# Changing a nanobody against ribosomal protein bS6

The target is bS6, a protein of the small ribosomal subunit, from Sphingomonadales bacteria.

Target sequence: MAHYEHVFLARQDLSQAQVDALAASATEIIEANDGKVTKTETWGLKNLAYKIERNRKAHFVLLNIEGPGSVVAELERQTRINEDVIRYMTIRMDEPEDGPSVMMRKNDRERKKRSDREERN

The site is mostly β-strand, with hydrophobic residues such as V7, L9, W43, F60, M89 and I91. It also takes in the loop around A49 and charged residues such as E5, E76 and R87.

Starting nanobody: QVQLQESGGGLVQAGGSLRLSCAASGITISDGFVAWYRQTPGKQRERIAIIIFGGIKNYVDSVKGRFTISRDDAKNTMYLQMNSLIPEDTAVYYCNLVRSGDTPGITFWGRGTQVTVSS

This is the structural model for those sequences.
């Protein structure tokens, strides 16, 4: 069982409900292919430093996945043809030397506030 | 050979600042995602800052407003500016590069640099 992180950006003109539906659809694909989503992060609508497929903003979604590599192959196949997704990447998190650590995440549960402050620094 | 080398760590008083650097060789950082992680003893490594495609930056709540990730593609170096440091920021900090174009993306890690914040 390997650990993956799947990041995708959705078109700027989607509603939050539509973005949530994309995340749910990705989760269904993963579960149908012997995988499990262990965490979903939605970072909201973010400004892009450069346009991607004519978008100046995008909705950011990140999924943490446990499963066989075949789950990633199918997830990426479906994501590639989804017109609402303008960019994606899947990252394998398990380095042989580091073992099973889920190093990309375990956001400290201390994230208090989730303050929605801009990251403009 | 791909190598990531962190520098800039050390001992600092609470309220102080540090700037970490991570120079890459054998690979161009402009082709991928850059991130900083940290790890305290007994805990798993956590991602605290990342820059992904589109130049999108994200931070965990515990460092938002205090830390800034950046990259200088011409110098093939990523940075973490850490301001208003508190003792809870004490950890080993690792830089991380994910090369784009691979499926799944291939990750590379630095060796880590210790940051210690004294009260």
């Amino acid at each position: 069982m390997a650990h993956y992180e799947h990041v995708f950006l959705a078109r700027q003109d989607l509603s939050q409900a539509q973005v949530d539906a994309l995340a749910a659809s990705a989760t269904e694909i993963i579960e149908a292919n012997d995988g499990k989503v262990t965490k979903t992060e939605t970072w909201g609508l973010k400004n892009l430093a450069y346009k991607i497929e004519r978008n100046r903003k995008a909705h950011f979604v990140l999924l943490n996945i446990e499963g066989p590599g075949s789950v990633v192959a199918e997830l990426e196949r479906q994501t590639r043809i989804n017109e609402d997704v303008i960019r994606y990447m899947t990252i394998r998190m398990d380095e042989p030397e580091d073992g099973p650590s889920v190093m990309m995440r375990k956001n400290d549960r201390e994230r208090k506030k989730r303050s929605d402050r801009e990251e403009r620094n | 050979q791909v190598q990531l080398q962190e520098s800039g760590g050390g001992l600092v008083q609470a309220g102080g600042s540090l700037r970490l650097s991570c120079a890459a060789s054998g690979i161009t950082i402009s082709d991928g995602f850059v991130a900083w992680y940290r790890q305290t003893p007994g805990k798993q490594r956590e991602r605290i800052a990342i820059i992904i495609f589109g130049g999108i930056k994200n931070y965990v709540d515990s460092v938002k407003g205090r830390f800034t990730i950046s990259r200088d593609d011409a110098k093939n170096t990523m940075y973490l500016q850490m301001n208003s440091l508190i003792p809870e920021d004490t950890a080993v900090y690792y830089c991380n590069l994910v090369r784009s174009g691979d499926t799944p993306g291939i990750t590379f890690w630095g060796r880590g640099t210790q940051v210690t914040v004294s009260s």

Every structure and outcome here is computed, not measured in an assay. Numbering runs sequentially along each chain rather than by an antibody scheme. Each mutant is made from the current lead, the best design so far, and compared with it.

## F33G

Were the binder to take on F33G, the predicted result would be a loss of binding. In CDR1, F33 rests against target M89 and I91. Glycine, with no side chain, only grazes M89. The pose shifts, and binder G105 loses its backbone hydrogen bond to target T90. F33 stays.

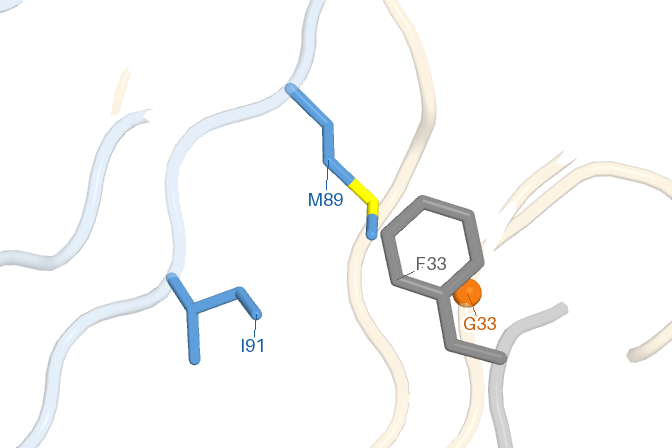
F33G beside target M89 and I91, with the old side chain in gray, the new residue in orange and the target in blue. Only one of the repeated predictions is pictured each time, with dashes for its possible hydrogen bonds; the text goes by what most predictions agree on, which may be fewer bonds.

## G55K, V98F and P104F

What these changes do is sharply reduce predicted binding. In the lead, G55 in CDR2 skims target A49 and Y50. In CDR3, V98 meets target I91, and P104 sits against target Y4 and T90 to R92. Larger side chains may crowd these spots, but the mutant has no reliable pose, and no single change can be blamed.

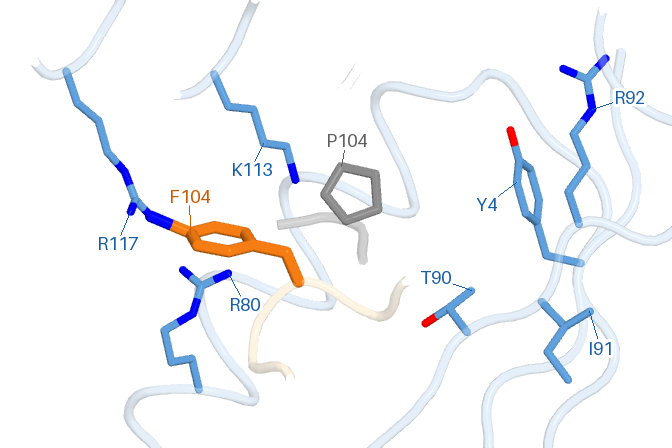
P104F with nearby target residues, including Y4, T90, I91 and R92.

## I52P

Following I52P, the nanobody is predicted to bind far more weakly. Binder I52, in CDR2, leans on target F60, while the mutant cannot be placed with confidence. Proline restricts the backbone and removes its hydrogen-bond donor, so it may distort CDR2.

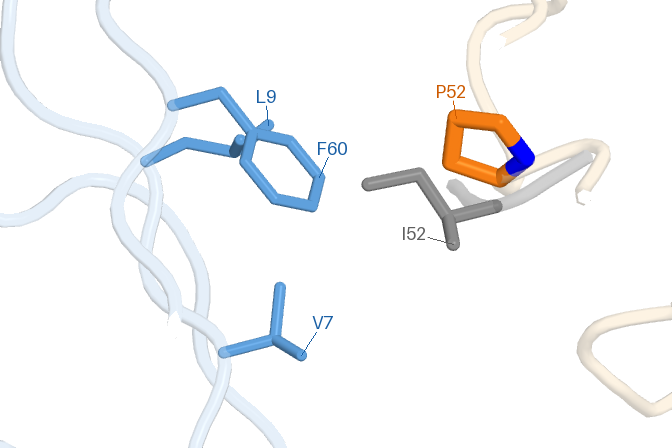
I52P laid onto the lead's pose, with target V7, L9 and F60.

## I56H

Assessed for predicted binding, the I56H mutant falls far below the current lead. In CDR2, I56 nestles among target L9, W43, K46, L48 and F60. Polar histidine probably suits this largely greasy patch poorly, though there is no dependable pose to check.

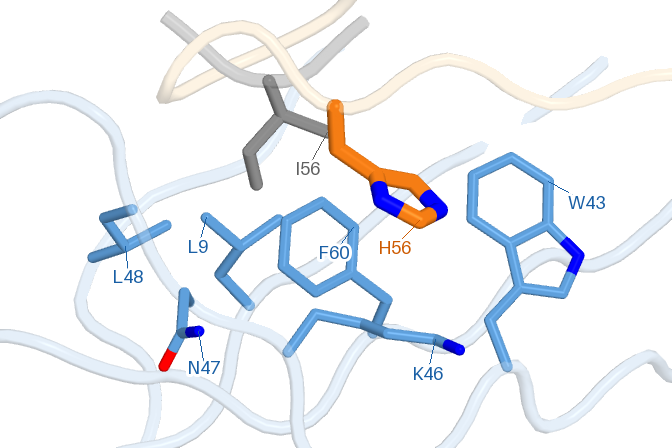
I56H among target L9, W43, K46, N47, L48 and F60.

## F33L and T107S

Were the binder to adopt F33L and T107S, the expected result would be little change in binding. Despite a shifted pose, leucine keeps the contacts with target M89 and I91, suggesting that a ring is not essential. In CDR3, T107 only brushes target I91 and R92, and serine makes no lasting contact. Neither change is kept.

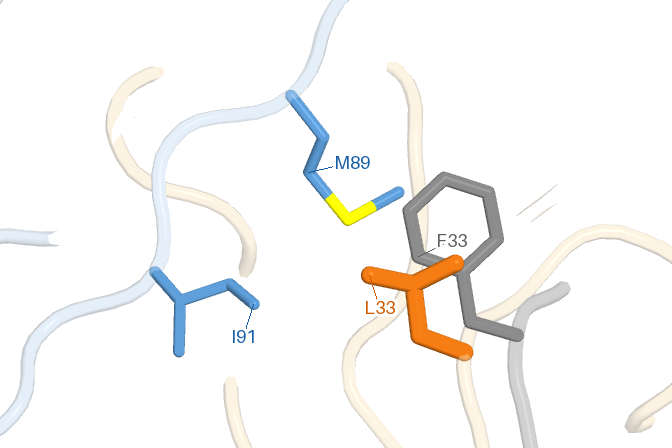
F33L beside target M89 and I91.

## I50Y and G54M

What this CDR2 pair does is cut predicted binding severely, leaving the pose uncertain. In the lead, I50 lightly touches target W43, while the backbone of G54 hydrogen-bonds to target A49 and Y50. That close approach may favor glycine, although the bulky tyrosine could also be responsible.

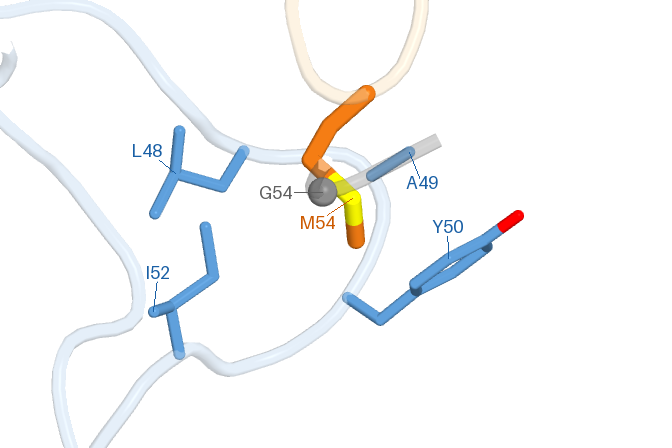
G54M beside target L48, A49, Y50 and I52.

## N58F, P104M and G105S

Following these changes, the nanobody is modelled to bind about as strongly as before, in a different pose. In CDR2, F58 meets target W43 as asparagine did. M104 gives up proline's contacts and only grazes target V72 and E76. S105 trades glycine's backbone pairing for hydrogen bonds to target E76 and the backbone of T90. Gains may offset losses, and the lead stands.

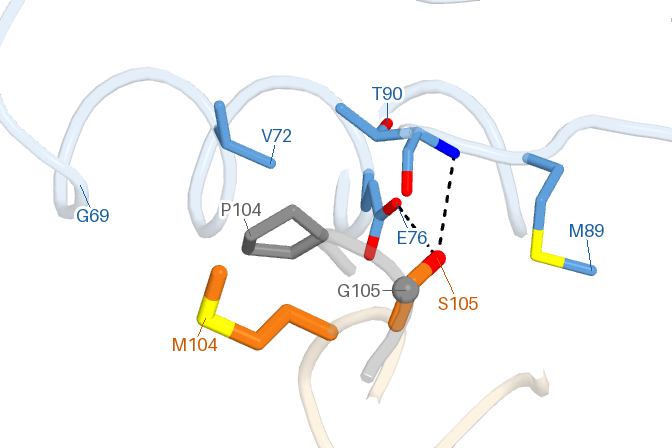
P104M and G105S near target V72, E76 and T90, with the old binder laid onto the new pose.

## I56F

In predicted binding, the I56F mutant is weaker than the current lead. The pose shifts, and of isoleucine's target partners, phenylalanine retains only K46. Together with I56H, this suggests that the patch prefers a branched aliphatic shape to a ring, even a hydrophobic one.

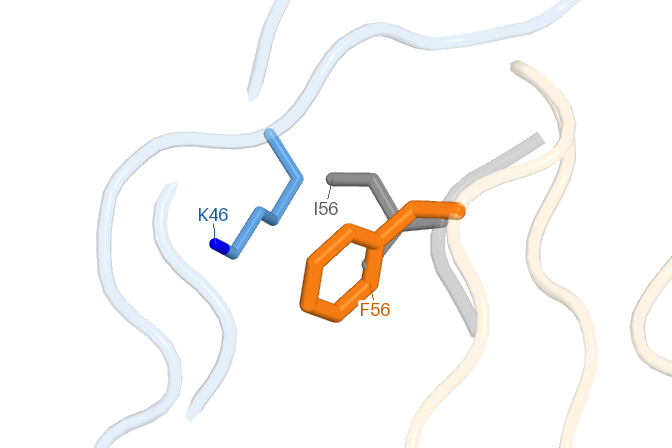
I56F beside target K46, with the old binder laid onto the new pose.

## N58Y

Were the binder to take on N58Y, the predicted result would be an improvement in binding. Both residues lie against target W43, but as the pose shifts, binder T103 gains target V72 and binder I56 loses W43. Tyrosine may offer the tryptophan a broader surface. N58F brought no net gain, but came with other changes that could have masked one. This mutant becomes the current lead.

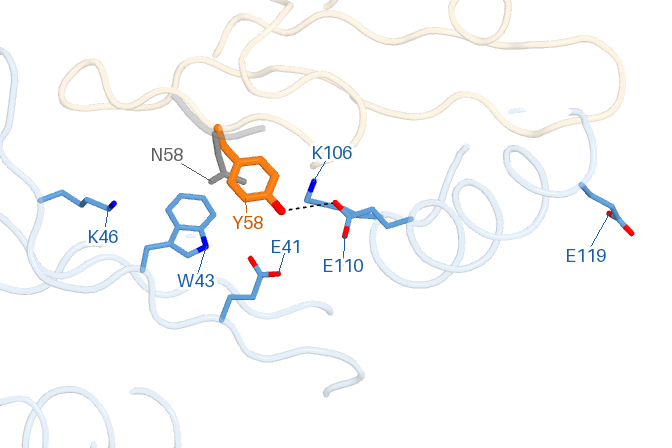
N58Y with target residues including E41, W43 and K46.

## F33Y, I52M and S100D

What this trio does is reduce predicted binding. In a shifted pose, Y33 keeps target M89 but loses I91, and M52 keeps target W43 while exchanging F60 for V7. In CDR3, S100 hardly reached target M89, whereas aspartate forms a salt bridge with target R87. Lost packing may outweigh that bridge, and the changes are dropped.

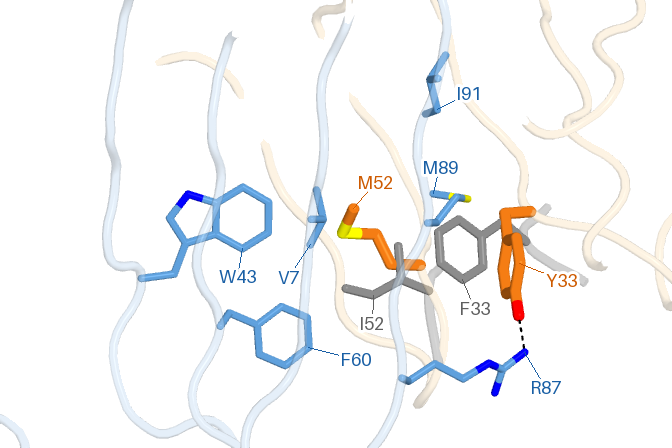
I52M and F33Y with target V7, W43, F60, R87, M89 and I91.

## F33W, G55D and P104D

Following these changes, predicted binding is much weaker, and no trustworthy pose emerges. Tryptophan may be too large where F33 meets target M89 and I91. The aspartates bring charge to positions near target A49 and Y4, where burying it could be costly. These effects cannot be separated.

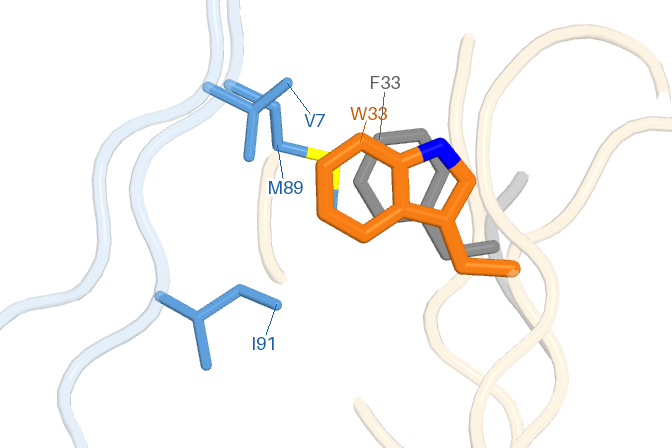
F33W beside target V7, M89 and I91.

## G54V and V98I

Set against the current lead, this mutant is predicted to bind far less strongly, and its placement is unresolved. V98 had been touching target M89 and I91, and isoleucine adds only one carbon. Valine at position 54 seems the likelier culprit, since it could disrupt the backbone bonds to target A49 and Y50, but neither change is tested alone.

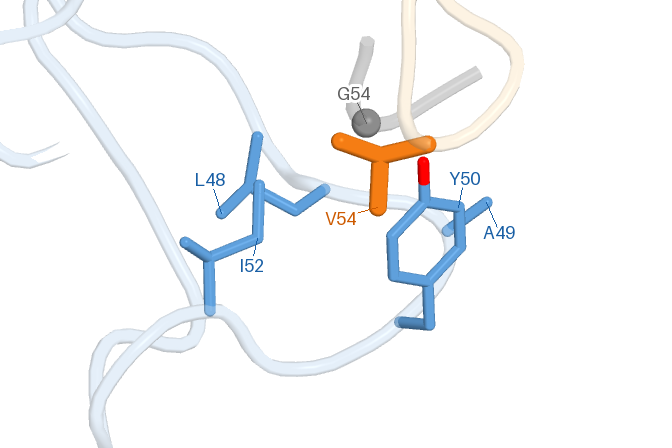
G54V laid onto the lead's pose, with target L48, A49, Y50 and I52.

## F53W and T107Q

Were the binder to acquire F53W and T107Q, binding would be expected to improve. In CDR2, W53 keeps phenylalanine's contacts with target L9, R87 and Y88, and swaps V7 for M89. Where T107 had no stable partner, the longer glutamine hydrogen-bonds to the backbone of target R92. With the pose shifted, binder S100 settles on M89 and binder P104 leaves R92. Either change could explain the gain, and both join N58Y in the current lead.

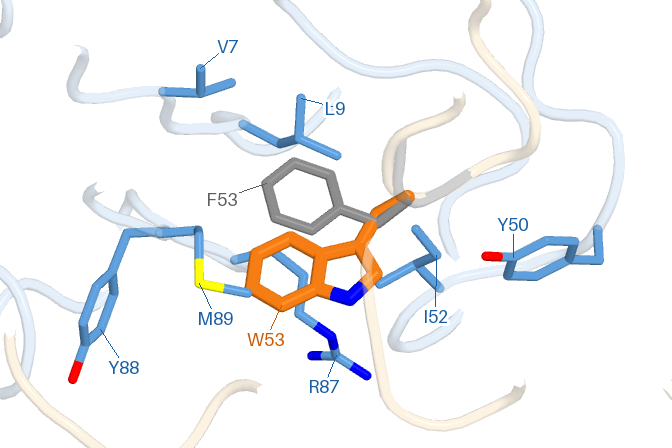
F53W with target residues including V7, L9, R87, Y88 and M89.

## G55T and P104R

What G55T and P104R do is lower predicted binding. G55 only skimmed target Y50, while threonine contacts target L48 and F60 and hydrogen-bonds to the backbone of A49. R104 leaves proline's target partners, Y4 and T90, for A73 and a backbone bond to E76. The new contacts belong to a different, apparently less favorable pose, and the lead is unchanged.

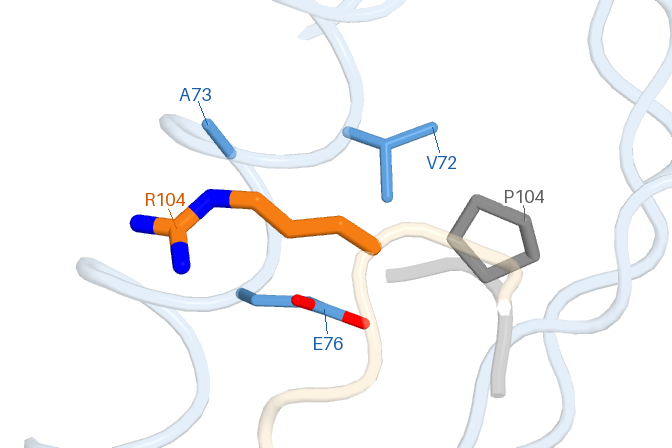
P104R near target V72, A73 and E76, with the old binder laid onto the new pose.

## F33I, W53F and G54E

Following these changes, the nanobody is predicted to bind far more weakly. The pose shifts, I33 loses target I91, and binder S100 loses target M89. Yet F53 keeps all of tryptophan's partners. E54 retains the backbone bond to target A49, loses the one to Y50, and adds packing against target Y50 and I52 and a salt bridge to R87. The contacts do not explain so large a drop.

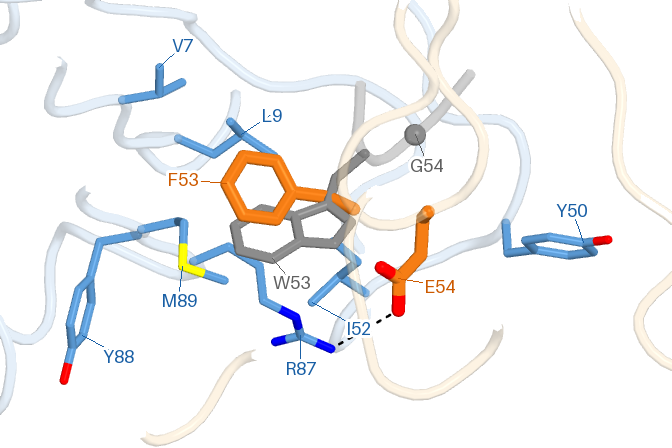
W53F and G54E with target residues including L9, Y50, I52, R87 and Y88.

## I52Y, S100R and P104I

Judged on predicted binding, this mutant is far stronger than the current lead. Binder I52 touched only target F60, while tyrosine adds V7, W43 and a hydrogen bond to E5. R100 trades serine's contact with target M89 for a salt bridge to E76, and also lies against target Y88 and bonds to its backbone. I104 keeps target Y4 and exchanges T90 for R92.

As the pose shifts, binder W53 gains target F8 and binder I56 regains W43, while binder T103 loses target V72 and E76. Combining packing with polar bonds plausibly drives the gain, though no change is isolated. All three are kept.

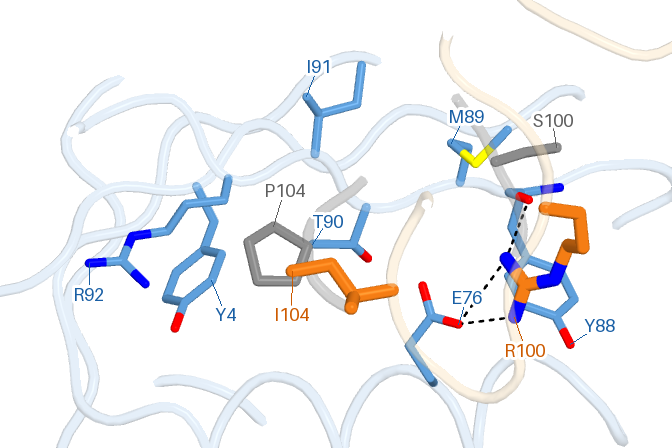
P104I and S100R with target residues including Y4, E76, Y88 and R92.

## The resulting design

The best design carries I52Y, F53W, N58Y, S100R, P104I and T107Q. It has a confidently modelled interface and is predicted to bind far better than the starting nanobody.

Final sequence: QVQLQESGGGLVQAGGSLRLSCAASGITISDGFVAWYRQTPGKQRERIAIIYWGGIKYYVDSVKGRFTISRDDAKNTMYLQMNSLIPEDTAVYYCNLVRRGDTIGIQFWGRGTQVTVSS

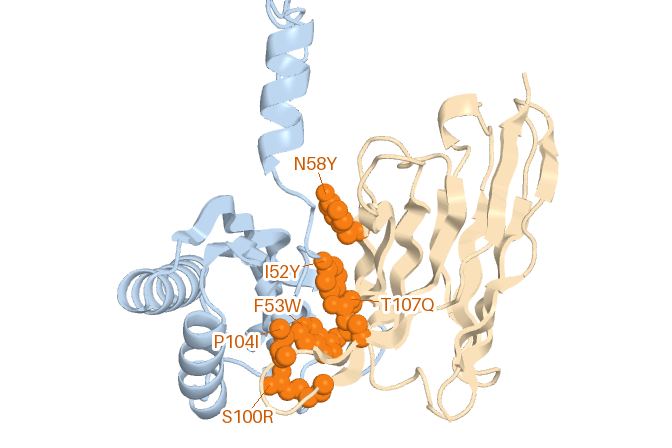
The final complex, with the target in pale blue, the binder in pale orange and the changed side chains as orange spheres.

## What this target wants from a binder

The predictions favor a hydrophobic center built on CDR2: aromatics at binder positions 52, 53 and 58 against target V7, L9, W43, F60 and Y88, isoleucine at 56, and glycine at 54 for backbone bonds to the target loop. Binder F33 and V98 cover target M89 and I91, with leucine apparently tolerated at 33.

Around that center, they favor polar links from binder R47 and Y52 to target E5, R100 to target E76, and G105 and Q107 to the target backbone. Proline or isoleucine at binder position 104 covers target Y4.

They disfavor glycine at binder position 33, proline at 52, and histidine or phenylalanine at 56. Every mutant replacing binder G54 or G55 also fares worse, though always alongside other changes. A new salt bridge is no guarantee either: both mutants that form one with target R87 lose predicted binding.